Antibody substitutions at the interface with a Nocardia DUF7683 protein

The target, a DUF7683 domain-containing protein from Nocardia: MRLVVTVFDNASAGLVEEVDVTAVGHESAAELLGVPFENLVYVQPLNSEQVSEISRRTGIALTVDTDKRSYFLEGQAEFPGETWPPVDADE

The starting Fv (H: marks heavy-chain and L: light-chain residues, numbered sequentially along each chain; target residues have no prefix): VH: EVQLQQSGTVLARPGASVKMSCEASGYTLTNDYMHWLKKRPGQGLEWIGTILAYIGFTSYNQRFKGKAKLTAVTSTSTAYMELSSLTNEDSAVYYCTRGGRGPALPFLFGYWGQGTTLTVSS VL: DIQMTQTTSSLSASLGDRVTISCRASQDVLYFLTWYQQKPDGTVKLLIYYPTKTASGVPSRFSGSGSGTDYSLTISNLEQEDVANYFCQQYLSPPLTFGGGTKLEIK

Computed backbone of the complex, before any changes:
């Protein structure tokens, strides 16, 4: 299961960014969010502290601006031999 | 071509258990989610649960915990659902479904099996 | 549980018409709402996700809108192949829940 931070613009409601954060680790993510491990398959809203902590644990830069953006952790399917991000709906 | 082939119609008695199958072809059942849904006539779809076969991950609707058990055999690309302690309320069409190739959403129901009809006769 | 309500159970329209199918959630589902098309032969396809994004291979005459608790699927320039049942579904909060569906017919 690939862990992805999805970022939406509050004004347009459009998806503006997807960041692979699978390196944070599934158990580490569940602990950080305070949810049972099995709930990682659900979409998890992230607050600014949780986004910052994911950034620190992975070394991946994540800009936090919760006034303008909404952040979520999503579990995505992985297919062997396919690259991420997948071909999206606008193709 | 992705295709989900479900096992045939089941006639069962109250109190029995049934295990139905969903065989995936056109891809290898790996880190792809497999979902199970229940449909009764005149009622909406109900989500039963989800399995991510490669890591043995399962998630259940609370209403089906203890009723349904999801398993998978990756070497044969086959997912299974076992329903226990059957009652008339378990009579339904059951679907397996997987995510589509486009968006890799965790709860995308992009490909559906043909359904397995279960009839529990009193 | 988040209840998904499609108050219109059936809808009749003419070829070339524009129709809007509504879906209401009992609480905010944010961006995690999808629309599905179930054709009479039982085939189900994803149409719209992240309420406004069109899935791959879906004609541009299909569009999604809405936010919070109120969402819509719009079909422009209706064609005979659009005869189907249309469901919304939320995946923000367990258990996953579906709208009751809206059957679209061409008169």

All structures and binding outcomes here come from a prediction model, not from measurement.

Design 1. H:Ala104Gly: predicted binding holds steady versus the parent, the best design so far and initially the starting Fv. This CDR-H3 residue hydrogen bonds to Ala77 backbone to backbone, which glycine also does, so the methyl group seems dispensable. Neighboring H:Leu105 gains packing against Glu74. The parent stays.

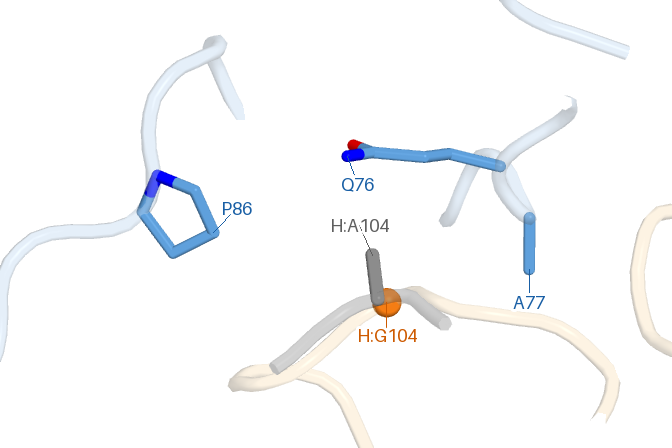
H:Ala104Gly near Gln76, Ala77 and Pro86, with the old side chain in gray, the new in orange and target residues in blue. Throughout, dashed lines are the polar contacts of just the one model drawn; a bond that most other predictions lack is treated as absent in the text.

Design 2. H:Thr30Leu + L:Tyr31Met is likely a major setback, and the model cannot place the variant reliably. H:Thr30 in CDR-H1 has no lasting target contact, whereas L:Tyr31 in CDR-L1 lies against Phe8, Ala13, Ser70 and Phe72. Flexible methionine may replace that flat ring poorly, though the pair cannot be separated. Neither is kept.

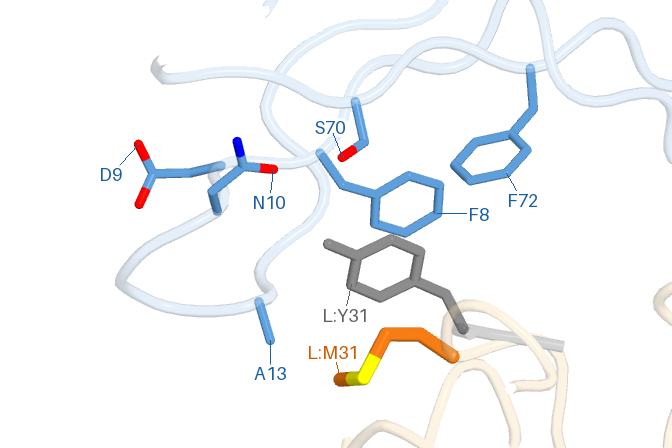
L:Tyr31Met, laid onto the parent's pose, near Phe8, Ala13, Ser70 and Phe72.

Design 3. The H:Phe107Asp + L:Pro94Tyr variant is expected to bind far more weakly than the parent, and its placement is uncertain. In the parent, H:Phe107 in CDR-H3 covers Val41 and Tyr42, and L:Pro94 in CDR-L3 also meets Tyr42. Burying a carboxylate there is probably costly, and replacing proline could reshape CDR-L3. Both are dropped.

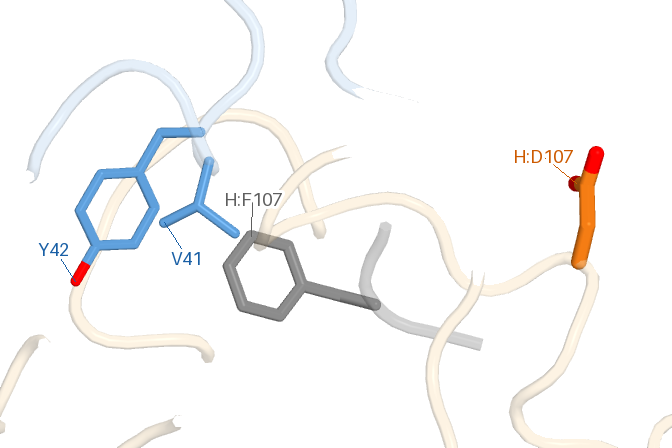
H:Phe107Asp, laid onto the parent's pose, beside Val41 and Tyr42.

Design 4. Grafting H:Pro106Glu + L:Pro94Tyr onto the parent is predicted to loosen its grip greatly, leaving no dependable pose. H:Pro106 in CDR-H3 rests on Gly75; glutamate would remove its rigidity and bring negative charge near Glu74. Since L:Pro94Tyr also appears in design 3, it could account for both results. The parent stands.

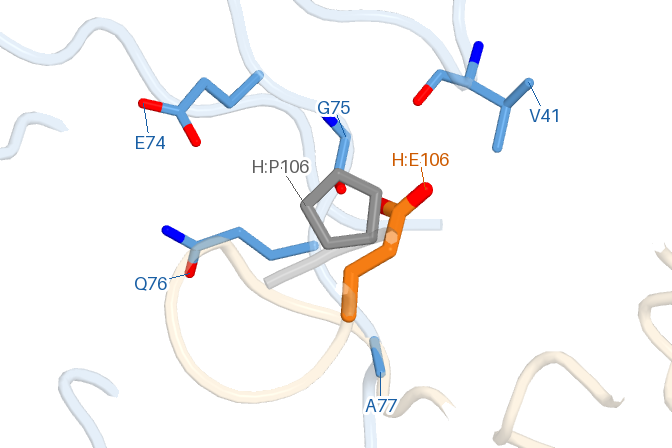
H:Pro106Glu, laid onto the parent's pose, near Glu74, Gly75 and Gln76.

Design 5. In this model, L:Leu30Arg + L:Tyr50Asn appears to leave the binder much worse at binding, with no trustworthy placement. L:Leu30 in CDR-L1 contacts Phe72. L:Tyr50 in CDR-L2 packs against Phe8, Leu15 and Glu74 and hydrogen bonds to Glu74. Asparagine is probably too short to fill both roles. The pair is discarded.

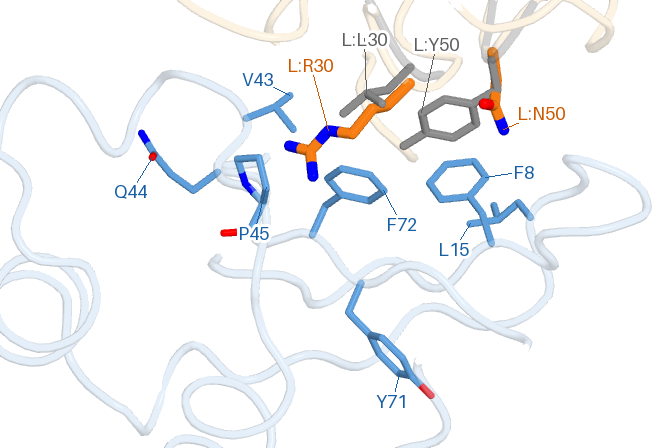
L:Tyr50Asn and L:Leu30Arg, laid onto the parent's pose, near Phe8, Leu15 and Phe72.

Design 6. Adding H:Leu105Tyr should make predicted binding tighter. The CDR-H3 leucine only grazes Glu74, while tyrosine reaches Pro86. Aromatic rings stack well on proline, which may explain the gain. The pose shifts, and H:Ala104 loses its backbone bond to Ala77. This becomes the parent.

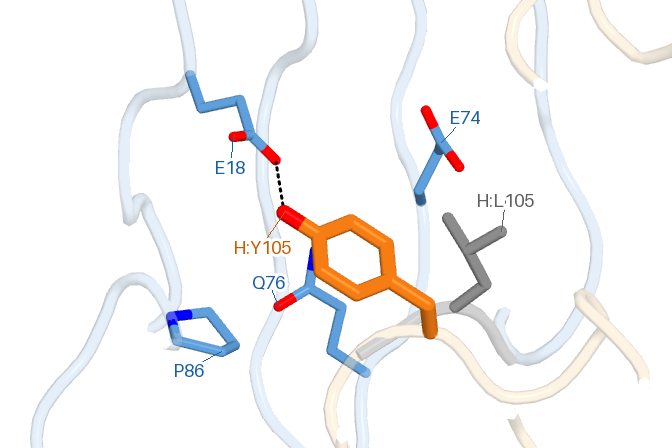
H:Leu105Tyr among Glu18, Glu74, Gln76 and Pro86.

Design 7. L:Tyr31Val + L:Tyr50Lys: predicted binding deteriorates sharply, and the binder's position becomes uncertain. Both parent rings lie against Phe8, with L:Tyr31 also covering Ala13 and Phe72, and L:Tyr50 covering Leu15. Lysine might pair with Glu74 in place of the tyrosine's hydrogen bond, but neither replacement offers a broad, flat face. Neither is retained.

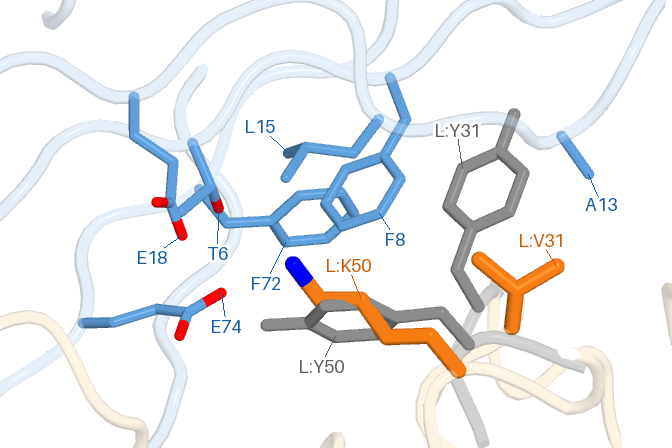
L:Tyr50Lys and L:Tyr31Val near Phe8, Ala13, Leu15, Phe72 and Glu74.

Design 8. H:Tyr33Phe + H:Leu52Tyr is likely an improvement. In CDR-H1, H:Tyr33 contacts Ala77; phenylalanine adds Met1 and Val41, nonpolar partners suited to a ring without a hydroxyl. In CDR-H2, H:Leu52 has no stable contact in this parent, whereas tyrosine meets Met1 and hydrogen bonds to the Glu78 backbone. The pose shifts, and H:Arg101 reaches Phe79. Either substitution may contribute, and both carry forward.

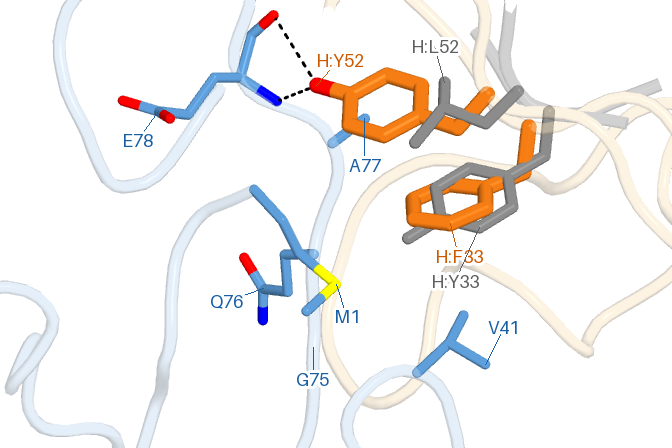
H:Tyr33Phe and H:Leu52Tyr near Met1, Val41, Ala77 and Glu78.

Design 9. The L:Tyr31Gly variant is predicted to show far weaker binding than the parent, and it yields no reliable pose. Glycine removes the ring lying on Phe8, Ala13, Ser70 and Phe72, and may also loosen the loop. As a lone substitution, it establishes this position's importance in the model. Tyrosine stays.

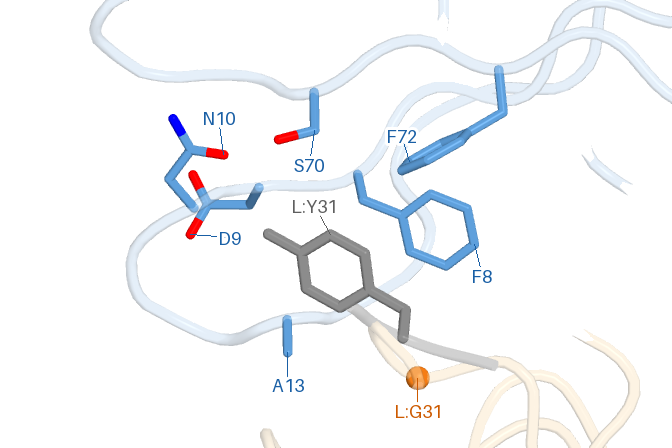
L:Tyr31Gly near Phe8, Ala13, Ser70 and Phe72.

Design 10. Grafting L:Tyr31Phe + L:Tyr91Gly onto the parent leaves its predicted grip about unchanged. L:Phe31 keeps the tyrosine's packing partners, suggesting that the ring matters more than the hydroxyl. In CDR-L3, L:Tyr91 packs against Val43 and glycine merely brushes it, apparently at little cost. The parent is not replaced.

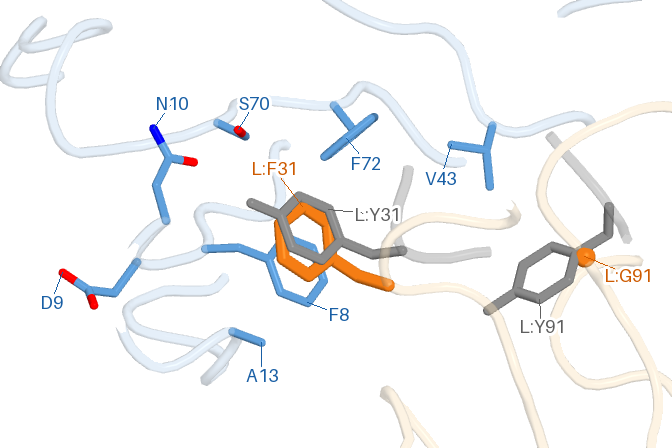
L:Tyr31Phe and L:Tyr91Gly near Phe8, Ala13, Val43 and Phe72.

Design 11. In this model, H:Asp32Asn + H:Ala104Gly appears to leave the binder better at binding. H:Asp32 in CDR-H1 contacts Phe79, while asparagine only skims Ala77; H:104 brushes Gln76 before and after. H:Pro106 gains Gln76, L:Tyr50 gains packing on Glu74, and H:Phe33 loses Met1. These contacts give no clear explanation. Removing a negative charge may help against this acidic target, but glycine's earlier neutral result came in a different parent. Both carry forward.

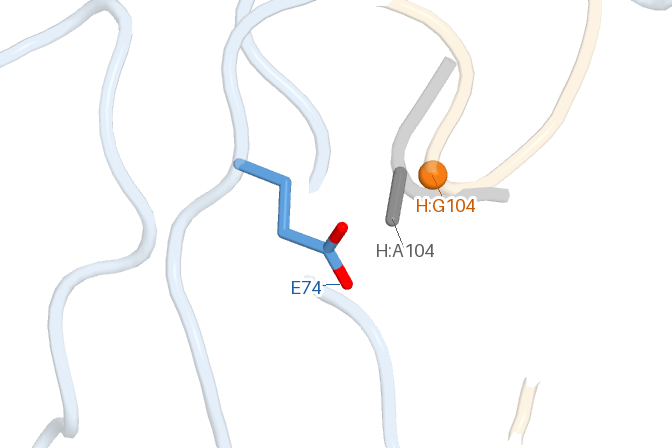
H:Ala104Gly with Glu74.

Design 12. Adding H:Phe33Leu + H:Pro103Gln should make predicted binding much weaker. Leucine keeps the phenylalanine's contact with Val41 but loses Ala77. H:Pro103 in CDR-H3 lightly touches Gln76, and glutamine finds no regular partner. H:Tyr54 also loses Pro80, and H:Pro106 loses Gln76. A smaller side chain and a floppier loop may both contribute. Neither is kept.

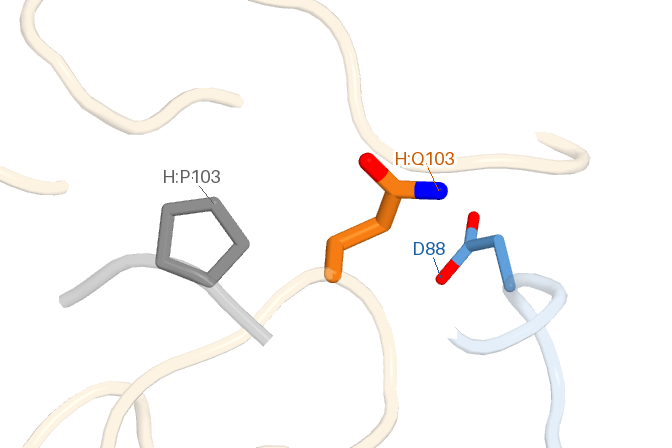
H:Pro103Gln near Asp88, with the parent laid onto the variant's pose.

Design 13. L:Phe32Ser + L:Thr52Val: predicted binding falls steeply. L:Phe32 in CDR-L1 sits among Phe8, Val43, Phe72 and Glu74, whereas serine just grazes Val43. In CDR-L2, valine firms up the threonine's light contact with Ala13. H:Phe33 and H:Pro103 gain Gln76 and H:Trp47 gains Tyr42, while H:Pro106 loses Gly75. The gap left by the ring probably outweighs these gains. The parent stays.

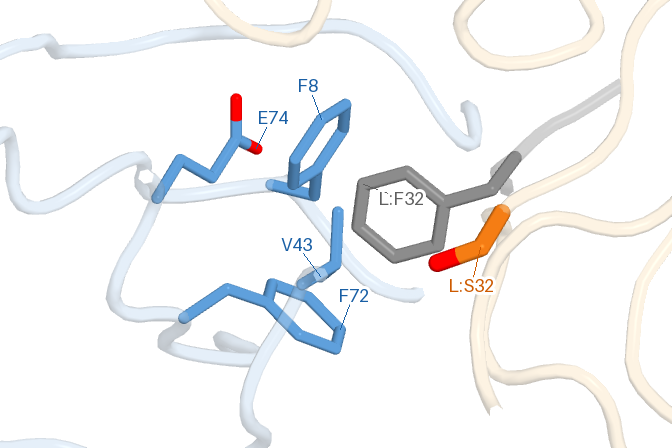
L:Phe32Ser among Phe8, Val43, Phe72 and Glu74.

Design 14. L:Leu30Arg + L:Leu92Phe is likely a step forward. Arginine keeps the leucine's contact with Phe72, which points to L:Tyr50Asn as the likelier problem in design 5. In CDR-L3, phenylalanine retains Val43 and extends to Pro45, although H:Pro106 loses Gln76 and L:Tyr50 loses its packing on Glu74. Wider nonpolar coverage and added positive charge are both plausible causes. This becomes the parent.

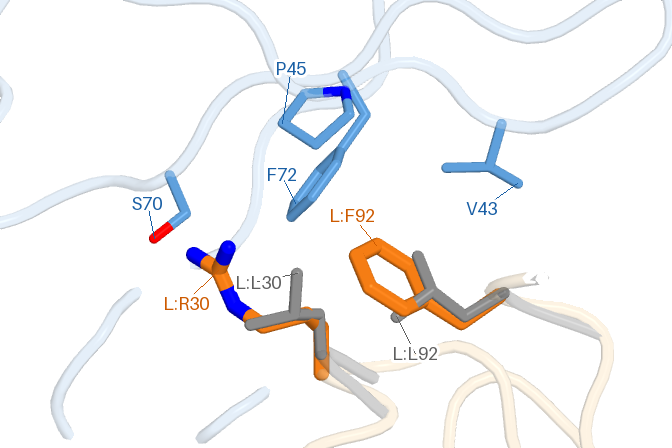
L:Leu92Phe and L:Leu30Arg near Val43, Pro45, Ser70 and Phe72.

Design 15. The H:Tyr54Gly + L:Tyr31Phe variant is expected to bind much more weakly than the parent. H:Tyr54 in CDR-H2 lies against Glu78 and Pro80, and glycine holds neither. H:Tyr52 loses its bond to Glu78, H:Pro103 loses Phe79, and H:Asn31 trades Phe79 for Pro80. L:Phe31 gives up only Ser70 and was tolerated in design 10, so the missing H:Tyr54 ring is the likelier cause. Both are dropped.

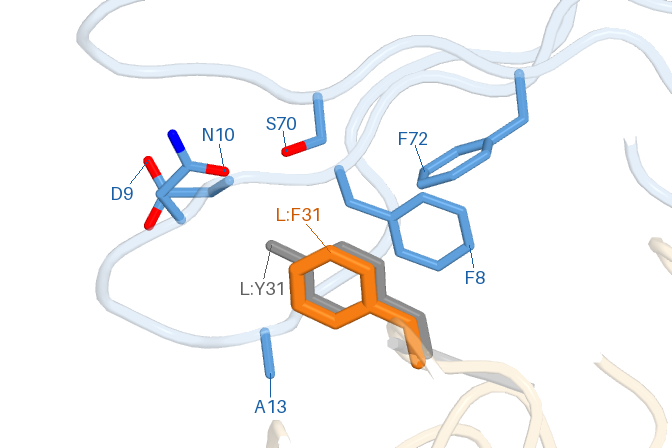
L:Tyr31Phe near Phe8, Ala13, Ser70 and Phe72.

The best overall is design 14, with a confidently modelled interface and far better predicted binding than the start. It carries H:Asp32Asn + H:Tyr33Phe + H:Leu52Tyr + H:Ala104Gly + H:Leu105Tyr + L:Leu30Arg + L:Leu92Phe.

Its sequence: VH: EVQLQQSGTVLARPGASVKMSCEASGYTLTNNFMHWLKKRPGQGLEWIGTIYAYIGFTSYNQRFKGKAKLTAVTSTSTAYMELSSLTNEDSAVYYCTRGGRGPGYPFLFGYWGQGTTLTVSS VL: DIQMTQTTSSLSASLGDRVTISCRASQDVRYFLTWYQQKPDGTVKLLIYYPTKTASGVPSRFSGSGSGTDYSLTISNLEQEDVANYFCQQYFSPPLTFGGGTKLEIK

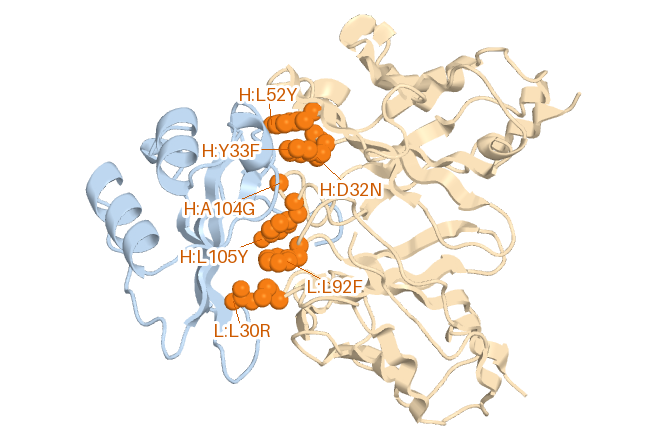
The final complex, with the target in pale blue, the binder in pale orange and side chains that differ from the start as orange spheres.

Against this target, the predictions favor aromatic rings over the surface around Phe8 and Phe72: tyrosine or phenylalanine at L:31, phenylalanine at L:32, and tyrosine at L:50, where it also hydrogen bonds to Glu74. Around Val41 to Pro45, they favor nonpolar packing from H:Phe33, H:Phe107, L:Phe92 and L:Pro94, while the L:91 ring seems dispensable.

The loop from Ala77 to Pro80 appears to want tyrosines at H:52 and H:54, along with backbone hydrogen bonds from H:Tyr52 to Glu78 and from H:Gly104 to Ala77. Tyrosine is also favored at H:105, where it packs on Pro86 when introduced and hydrogen bonds to Glu18 in the final model.

The predictions argue against swapping the main contact rings for small or nonaromatic side chains, putting acidic residues at H:106 or H:107, and replacing the prolines at H:103, H:106 or L:94. Only L:Tyr31Gly and H:Leu105Tyr tie a change in predicted binding to a single substitution; the other preferences are inferred from pairs.